# Mutating a minibinder against a bacterial deaminase-reductase domain

The target is a bacterial bifunctional deaminase-reductase C-terminal domain-containing protein.

Target sequence: MTTSYYTATSLDGYIADQNNSLDWLMAVADADTATSDVDDFLTGVGAMCMGATTYEWMAANNPPEYWPDNYGDRPCWVFTHRDLPPIPGANLRFVAGDVRPIHTQMTEAAADRDIWIVGGGELTGQFADAGLLDEVIVGITPVTLGAGAPLLPRRILSDRMRLVEVEQMGQFAKLAYRLD

Starting binder sequence: SLEEEKERLEEILRIFITMYFINLLHYAAARRKGKGGKAEMIKELLENMKERYEEYQEKLQKVEDELAAQ

Co-folded model of the target and the binder:
């Protein structure tokens, strides 16, 4: 059982530039032809979680078939202090507070499968600070941004990080790192 | 306040970035497996995300212009 975060980053380690622009991802040549392991990744996922803003974004922007077609009945914990409307067809739990007891609930629901932190960066940081983030998977994008929001603004040295996978996904380089 | 609205819009724009990447992965998987209906749905989503992103950028620019005018 592994708790994982999976996102894009620039070659120089940023998940967003200073202007929060999308153009650096949209400009990647042949991105729509990239090979992808997302179905293999999801086969191993037994539980999901996300922050409130990520959830609201999905509810506002995705068509109704999106969640059933991609995530099925996988339980998902949404971290929020607000009353948020459900996404039809999604198996949701709305929670607040410390990630530790919720991680225990996710572990029980996932059984022998993995936990996926969909986002965002603040929630992912809370799991990391609690020692509950086991793996970071990045699609390195063929750009440098020079500044912006860092992927993982923590000091973690090589005695606690291990490279476990490298794969070319079109113009993206997939890297997976285990955190010990 | 205008500062709070700026922060909210910036957070939303960052989510567009993350979700655009995730949806590229879903699109590529659906195409490879011959799921044409799912692939077309995600392709339309990716195109709509570009338009929605531009709308939010314009909203952020307006808030930034108002803050600069204070």
């Amino acid at each position: 059982m592994t708790t994982s975060y999976y996102t894009a980053t620039s070659l120089d380690g940023y998940i967003a530039d200073q202007n929060n622009s999308l153009d650096w991802l949209m400009a990647v040549a042949d991105a729509d032809t990239a090979t992808s392991d997302v179905d293999d990744f999801l086969t191993g996922v037994g539980a999901m979680c996300m922050g409130a803003t990520t959830y609201e974004w999905m509810a506002a922007n995705n068509p109704p078939e999106y969640w059933p077609d991609n995530y099925g009945d996988r339980p998902c914990w949404v971290f929020t202090h607000r009353d948020l409307p459900p996404i039809p067809g999604a198996n949701l739990r709305f929670v607040a507070g410390d990630v530790r007891p919720i991680h225990t609930q996710m572990t029980e629901a996932a059984a022998d499968r993995d936990i996926w932190i969909v986002g965002g960066g603040e929630l992912t940081g809370q799991f990391a600070d609690a020692g509950l983030l086991d793996e970071v998977i990045v699609g390195i994008t063929p750009v440098t941004l020079g500044a912006g929001a860092p992927l993982l603004p923590r000091r973690i040295l090589s005695d606690r990080m291990r490279l476990v996978e490298v794969e070319q996904m079109g113009q993206f380089a997939k890297l997976a790192y285990r955190l010990d | 306040s205008l500062e709070e609205e700026k922060e909210r819009l910036e957070e939303i724009l960052r989510i567009f970035i993350t979700m655009y990447f995730i949806n590229l992965l879903h699109y590529a998987a659906a195409r490879r497996k011959g799921k044409g209906g799912k692939a077309e749905m995600i392709k339309e989503l990716l195109e709509n995300m570009k338009e929605r992103y531009e709308e939010y950028q314009e909203k952020l620019q307006k808030v930034e212009d108002e803050l600069a005018a204070q």

All structures here are computed, so every binding effect is a prediction rather than a measurement.

## Along the binder's first helix

Predicted annotation for the binder mutations E10I and L25I: strongly affinity-reducing. Binder L25 nestles against target Y6, S36, V38 and M169, with a backbone hydrogen bond to S36, whereas I25 keeps only V38. Position 10 merely grazes target N20 either way, so the likelier cause is isoleucine's branch near the backbone fitting poorly at 25. The starting design remains the reference, the best design so far.

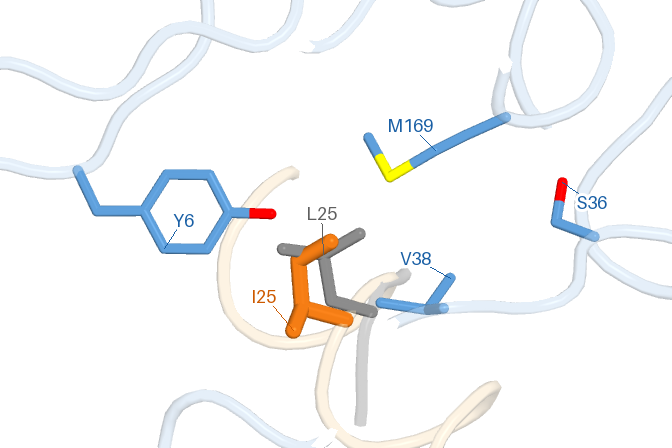
L25I beside target Y6, S36, V38 and M169, with the old side chain gray, the new one orange and target residues blue. Dashes in these pictures mark polar contacts in a single prediction; the discussion ignores those that don't recur across predictions.

Against the target, the R14H and T18E variant is predicted to perform better than the reference. Histidine preserves arginine's contact with target A16 and hydrogen bond to N20. Binder T18 only brushes target T7 and V118, while the longer glutamate hydrogen-bonds to target Y5. That bond may explain the gain, though neither mutation is tested alone. Both carry forward.

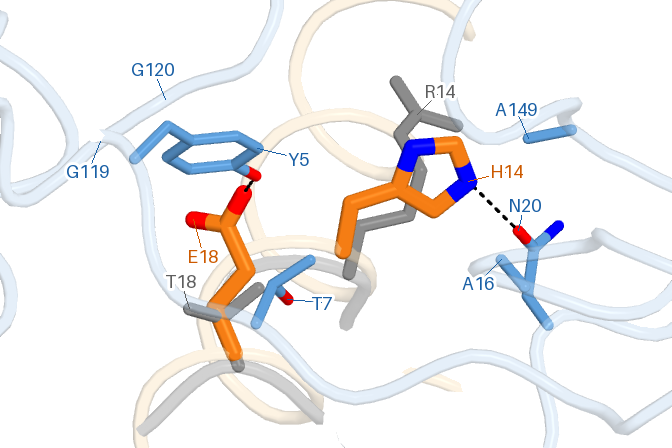
T18E and R14H with target Y5, T7, A16 and N20.

Swapping in I17L and Y20F is expected to leave binding about as good as the reference's. Position 17 trades target A16 for I15 while keeping L22 and W24. The ring at 20 loses target L22 but still meets target L25 and M26, suggesting that its hydroxyl is dispensable. Neither mutation is kept.

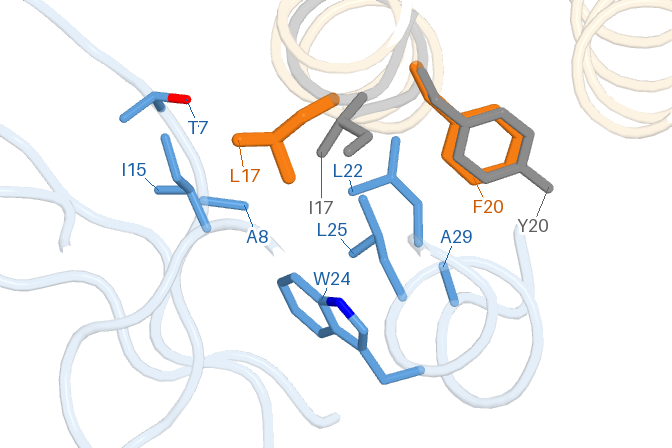
I17L and Y20F among target I15, L22, W24 and L25.

## Around target V38 and its neighbors

As a result of H26F, R52K and Q57R, predicted affinity increases. Binder F26 gives up histidine's hydrogen bonds to target N70 and Y71, but still lies against both, keeps V38 and adds L42. A larger, nonpolar ring plausibly suits this partly hydrophobic patch.

On the second helix, K52 loses arginine's hydrogen bonds to target A60 and N61, and position 57 moves its hydrogen bond from the target N20 backbone to S21. The contributions cannot be separated, and all three mutations join the reference.

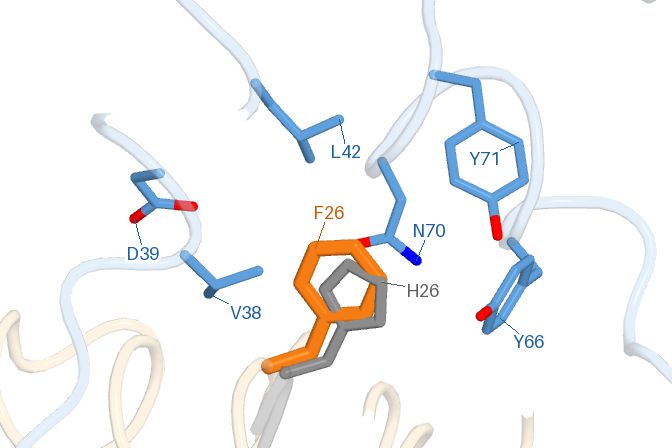
H26F beside target V38, L42, N70 and Y71.

Carrying F26L, R31K and R32K, the design is predicted to be a weaker binder than the reference. Leucine at 26 loses target L42 and Y71, perhaps because it cannot span the patch as a ring does. Binder K31 replaces a salt bridge to target D32 with a hydrogen bond to its backbone, and K32 hardly reaches target T35. The reference stands.

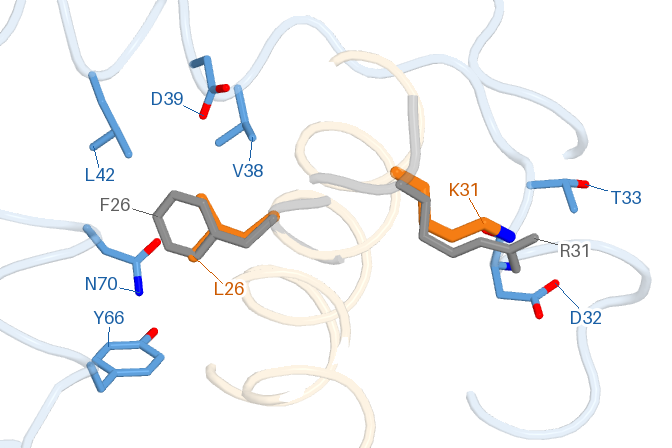
F26L and R31K with target D32, V38, L42 and N70.

The R32E, K33M and L45I variant is expected to bind less avidly than the reference. Neutral M33 cannot keep lysine's salt bridge to target D39, a plausible cost. Position 32 exchanges contact with target T35 for a hydrogen bond to the S36 backbone, and I45 loses target W57 and N62 while gaining P63. All three are dropped.

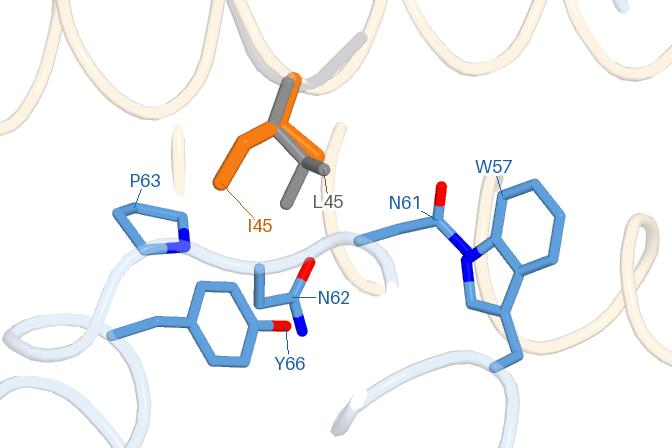
L45I near target W57, N62, P63 and Y66.

## Near target Y5, N20 and T53

Predicted annotation for E11R with H14R: affinity-reducing. Binder E11 rests against target T53 and hydrogen-bonds to it, but R11 scarcely reaches it. R14 keeps the bond to target N20 and regains A16, so the contacts point more toward position 11, without clearing position 14. The reference is unchanged.

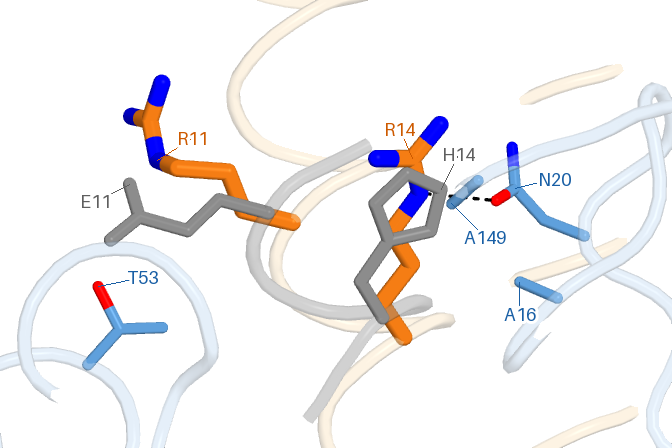
H14R and E11R with target A16, N20, T53 and A149.

Against the target, the E18T and F26R variant is predicted to perform far worse than the reference. Threonine hydrogen-bonds to target T7 in place of Y5. Arginine touches target L42 and bonds to N70, but abandons V38 and Y71. Losing the glutamate's reach and placing a charge in a partly nonpolar patch may both contribute, and neither mutation is kept.

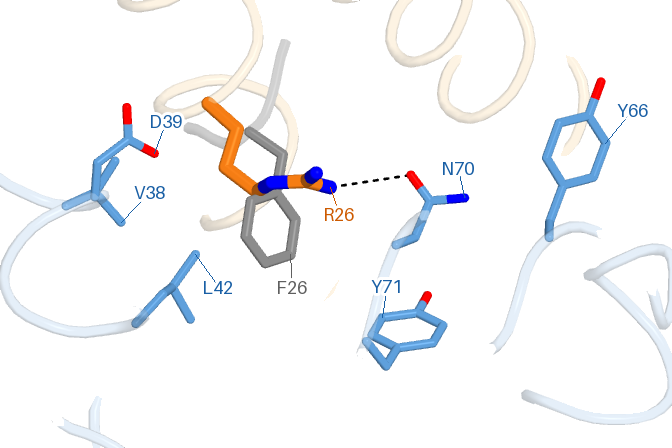
F26R among target V38, L42, N70 and Y71.

Swapping in M49S and Y53N leaves an about equally good binder in the predictions. Serine loses methionine's contact with target W57. Asparagine gives up tyrosine's hydrogen bonds to target S21, L22 and D23, but still touches L22 and bonds to the N20 backbone. The contacts do not clearly explain why these losses are tolerated. The reference retains M49 and Y53.

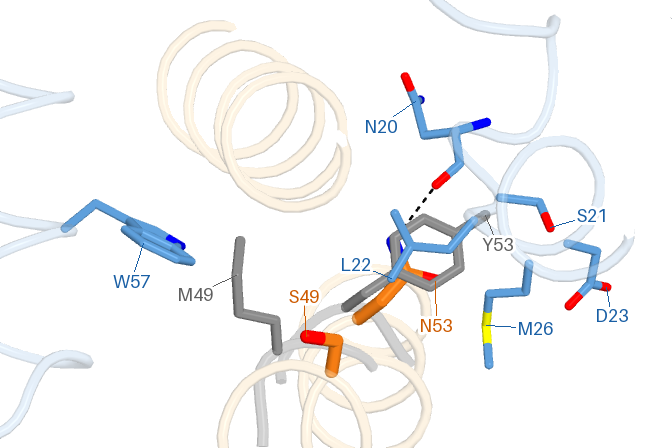
Y53N and M49S with target N20, S21, L22, D23 and W57.

## Target W57 and the pocket beside Y6

As a result of F16Y, L25I and M49L, computed affinity decreases sharply. Positions 16 and 49 both stay against target W57, and L49 adds target N61. Binder I25 again loses target Y6, S36 and M169. The same loss in another poor variant strengthens the inference that this pocket is sensitive to side-chain shape. Nothing carries forward.

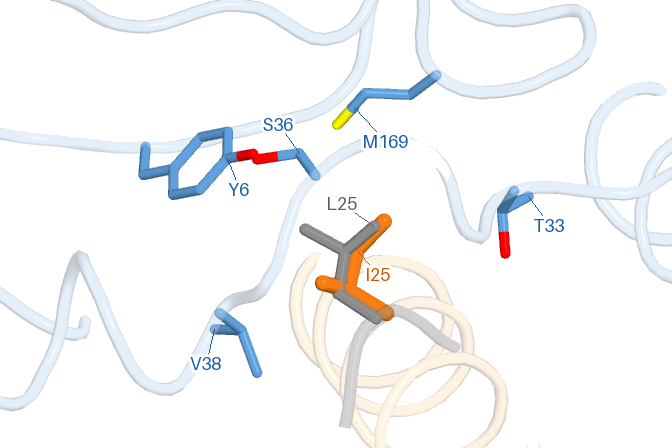
L25I beside target Y6, T33, S36, V38 and M169.

Carrying F16Y, L25D and F26Q, the design is predicted to be a far weaker binder than the reference. The model cannot place this variant reliably, so its contacts cannot be interpreted. On general chemical grounds, charged aspartate and polar glutamine are probably poor substitutes for the hydrophobic pair facing target V38. The variant is set aside.

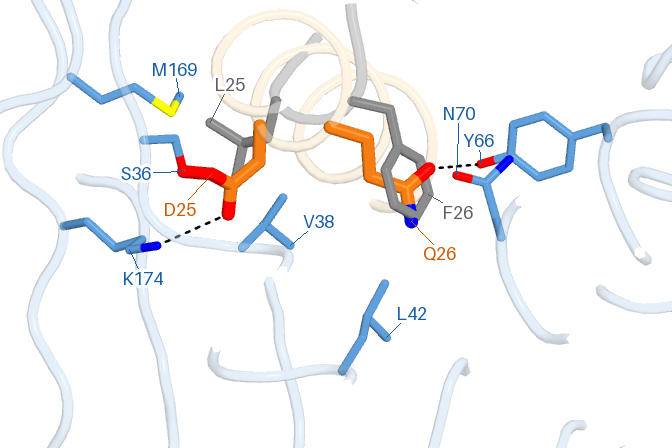
L25D and F26Q with target S36, V38, L42, N70 and M169.

The I15V and F16I variant is expected to bind more avidly than the reference. Binder V15 keeps target T53 and W57 and adds T54, while I16 still meets target W57. Smaller aliphatic side chains may let the helix settle more comfortably against the bulky tryptophan, although the modest contact changes do not establish this. Both mutations enter the reference.

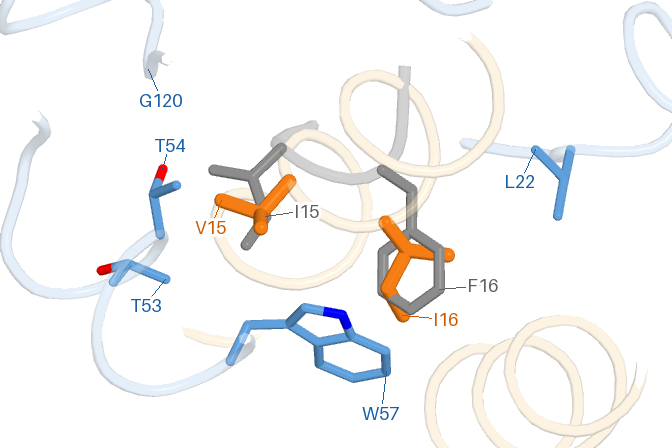
I15V and F16I near target T53, T54 and W57.

Predicted annotation for E11T, H14L and L25K: affinity-reducing. Binder T11 and L14 lose the hydrogen bonds to target T53 and N20, respectively. K25 loses target M169 but retains Y6, S36 and V38, adding a hydrogen bond to Y6 and a salt bridge to D37. Lysine's flexible stem may partly mimic leucine, so the cost could lie at any of the mutated positions. The reference stays.

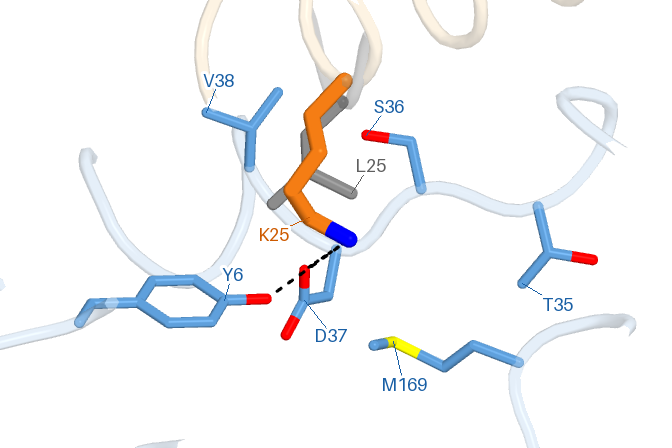
L25K among target Y6, S36, D37, V38 and M169.

## The target loop around A31

Against the target, the M19V and L24Y variant is predicted to perform worse than the reference. Binder L24 touches target A31, whereas Y24 reaches target A29, A34 and F172 and bonds to the D32 and A34 backbones. V19 makes firmer contact with target W57 and M58. These gains do not explain the decline, but losses nearby might: binder F21, L25 and F26 part from target G139, M169 and Y66, respectively. Both mutations are dropped.

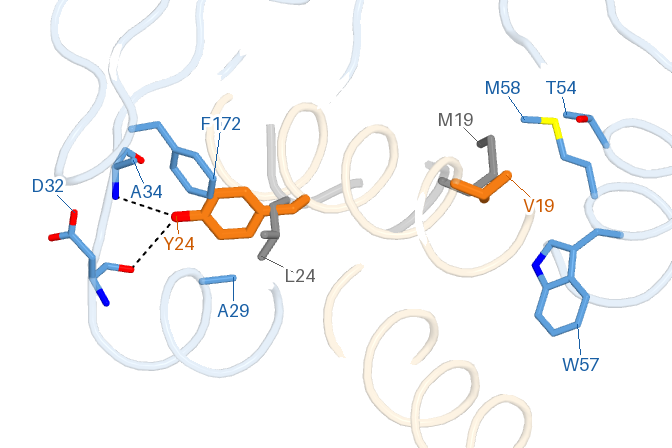
L24Y and M19V with target A29, D32, A34, W57, M58 and F172.

Swapping in L24R and R32H is expected to leave binding about level with the reference. Binder R24 hydrogen-bonds to the backbones of target L25, V28 and A29 and forms a salt bridge with D30. H32 loses the bond to target S36 and finds no lasting partner. The effects may cancel, or both may be small. Neither mutation is adopted.

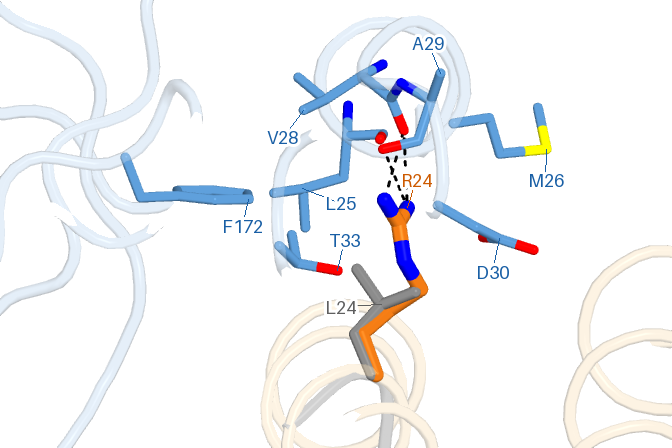
L24R beside target L25, V28, A29 and D30.

## The whole interface

The best design overall carries R14H, I15V, F16I, T18E, H26F, R52K and Q57R. It is predicted to bind far better than the starting design, and its interface is modeled with confidence.

Final binder sequence: SLEEEKERLEEILHVIIEMYFINLLFYAAARRKGKGGKAEMIKELLENMKEKYEEYREKLQKVEDELAAQ

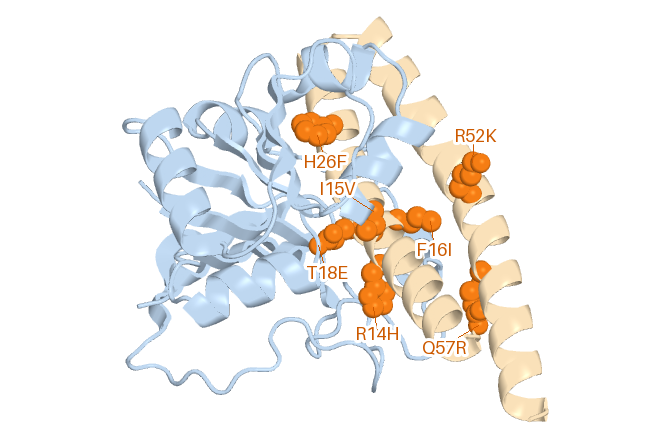
The final complex, with the target pale blue, the binder pale orange and side chains that differ from the start as orange spheres.

The predictions favor a hydrophobic center on the binder's first helix: leucine at 25 against target Y6, V38 and M169, and phenylalanine at 26 against target V38, L42 and Y71. Binder F21 also lies across the target's strands, though it is never varied. Beside target W57, the favored pair is valine at 15 with isoleucine at 16.

Around this center, they favor polar partners: binder E11 for target T53, H14 for target N20, E18 for target Y5 and K33 for target D39. Binder positions 17 and 20 appear to tolerate conservative changes, and 49 and 53 smaller polar residues.

They disfavor variants with isoleucine, aspartate or lysine at 25, a nonaromatic residue at 26, or tyrosine at 24 paired with valine at 19, despite that pair's added contacts. Because every variant combines mutations, each preference at a single position remains an inference.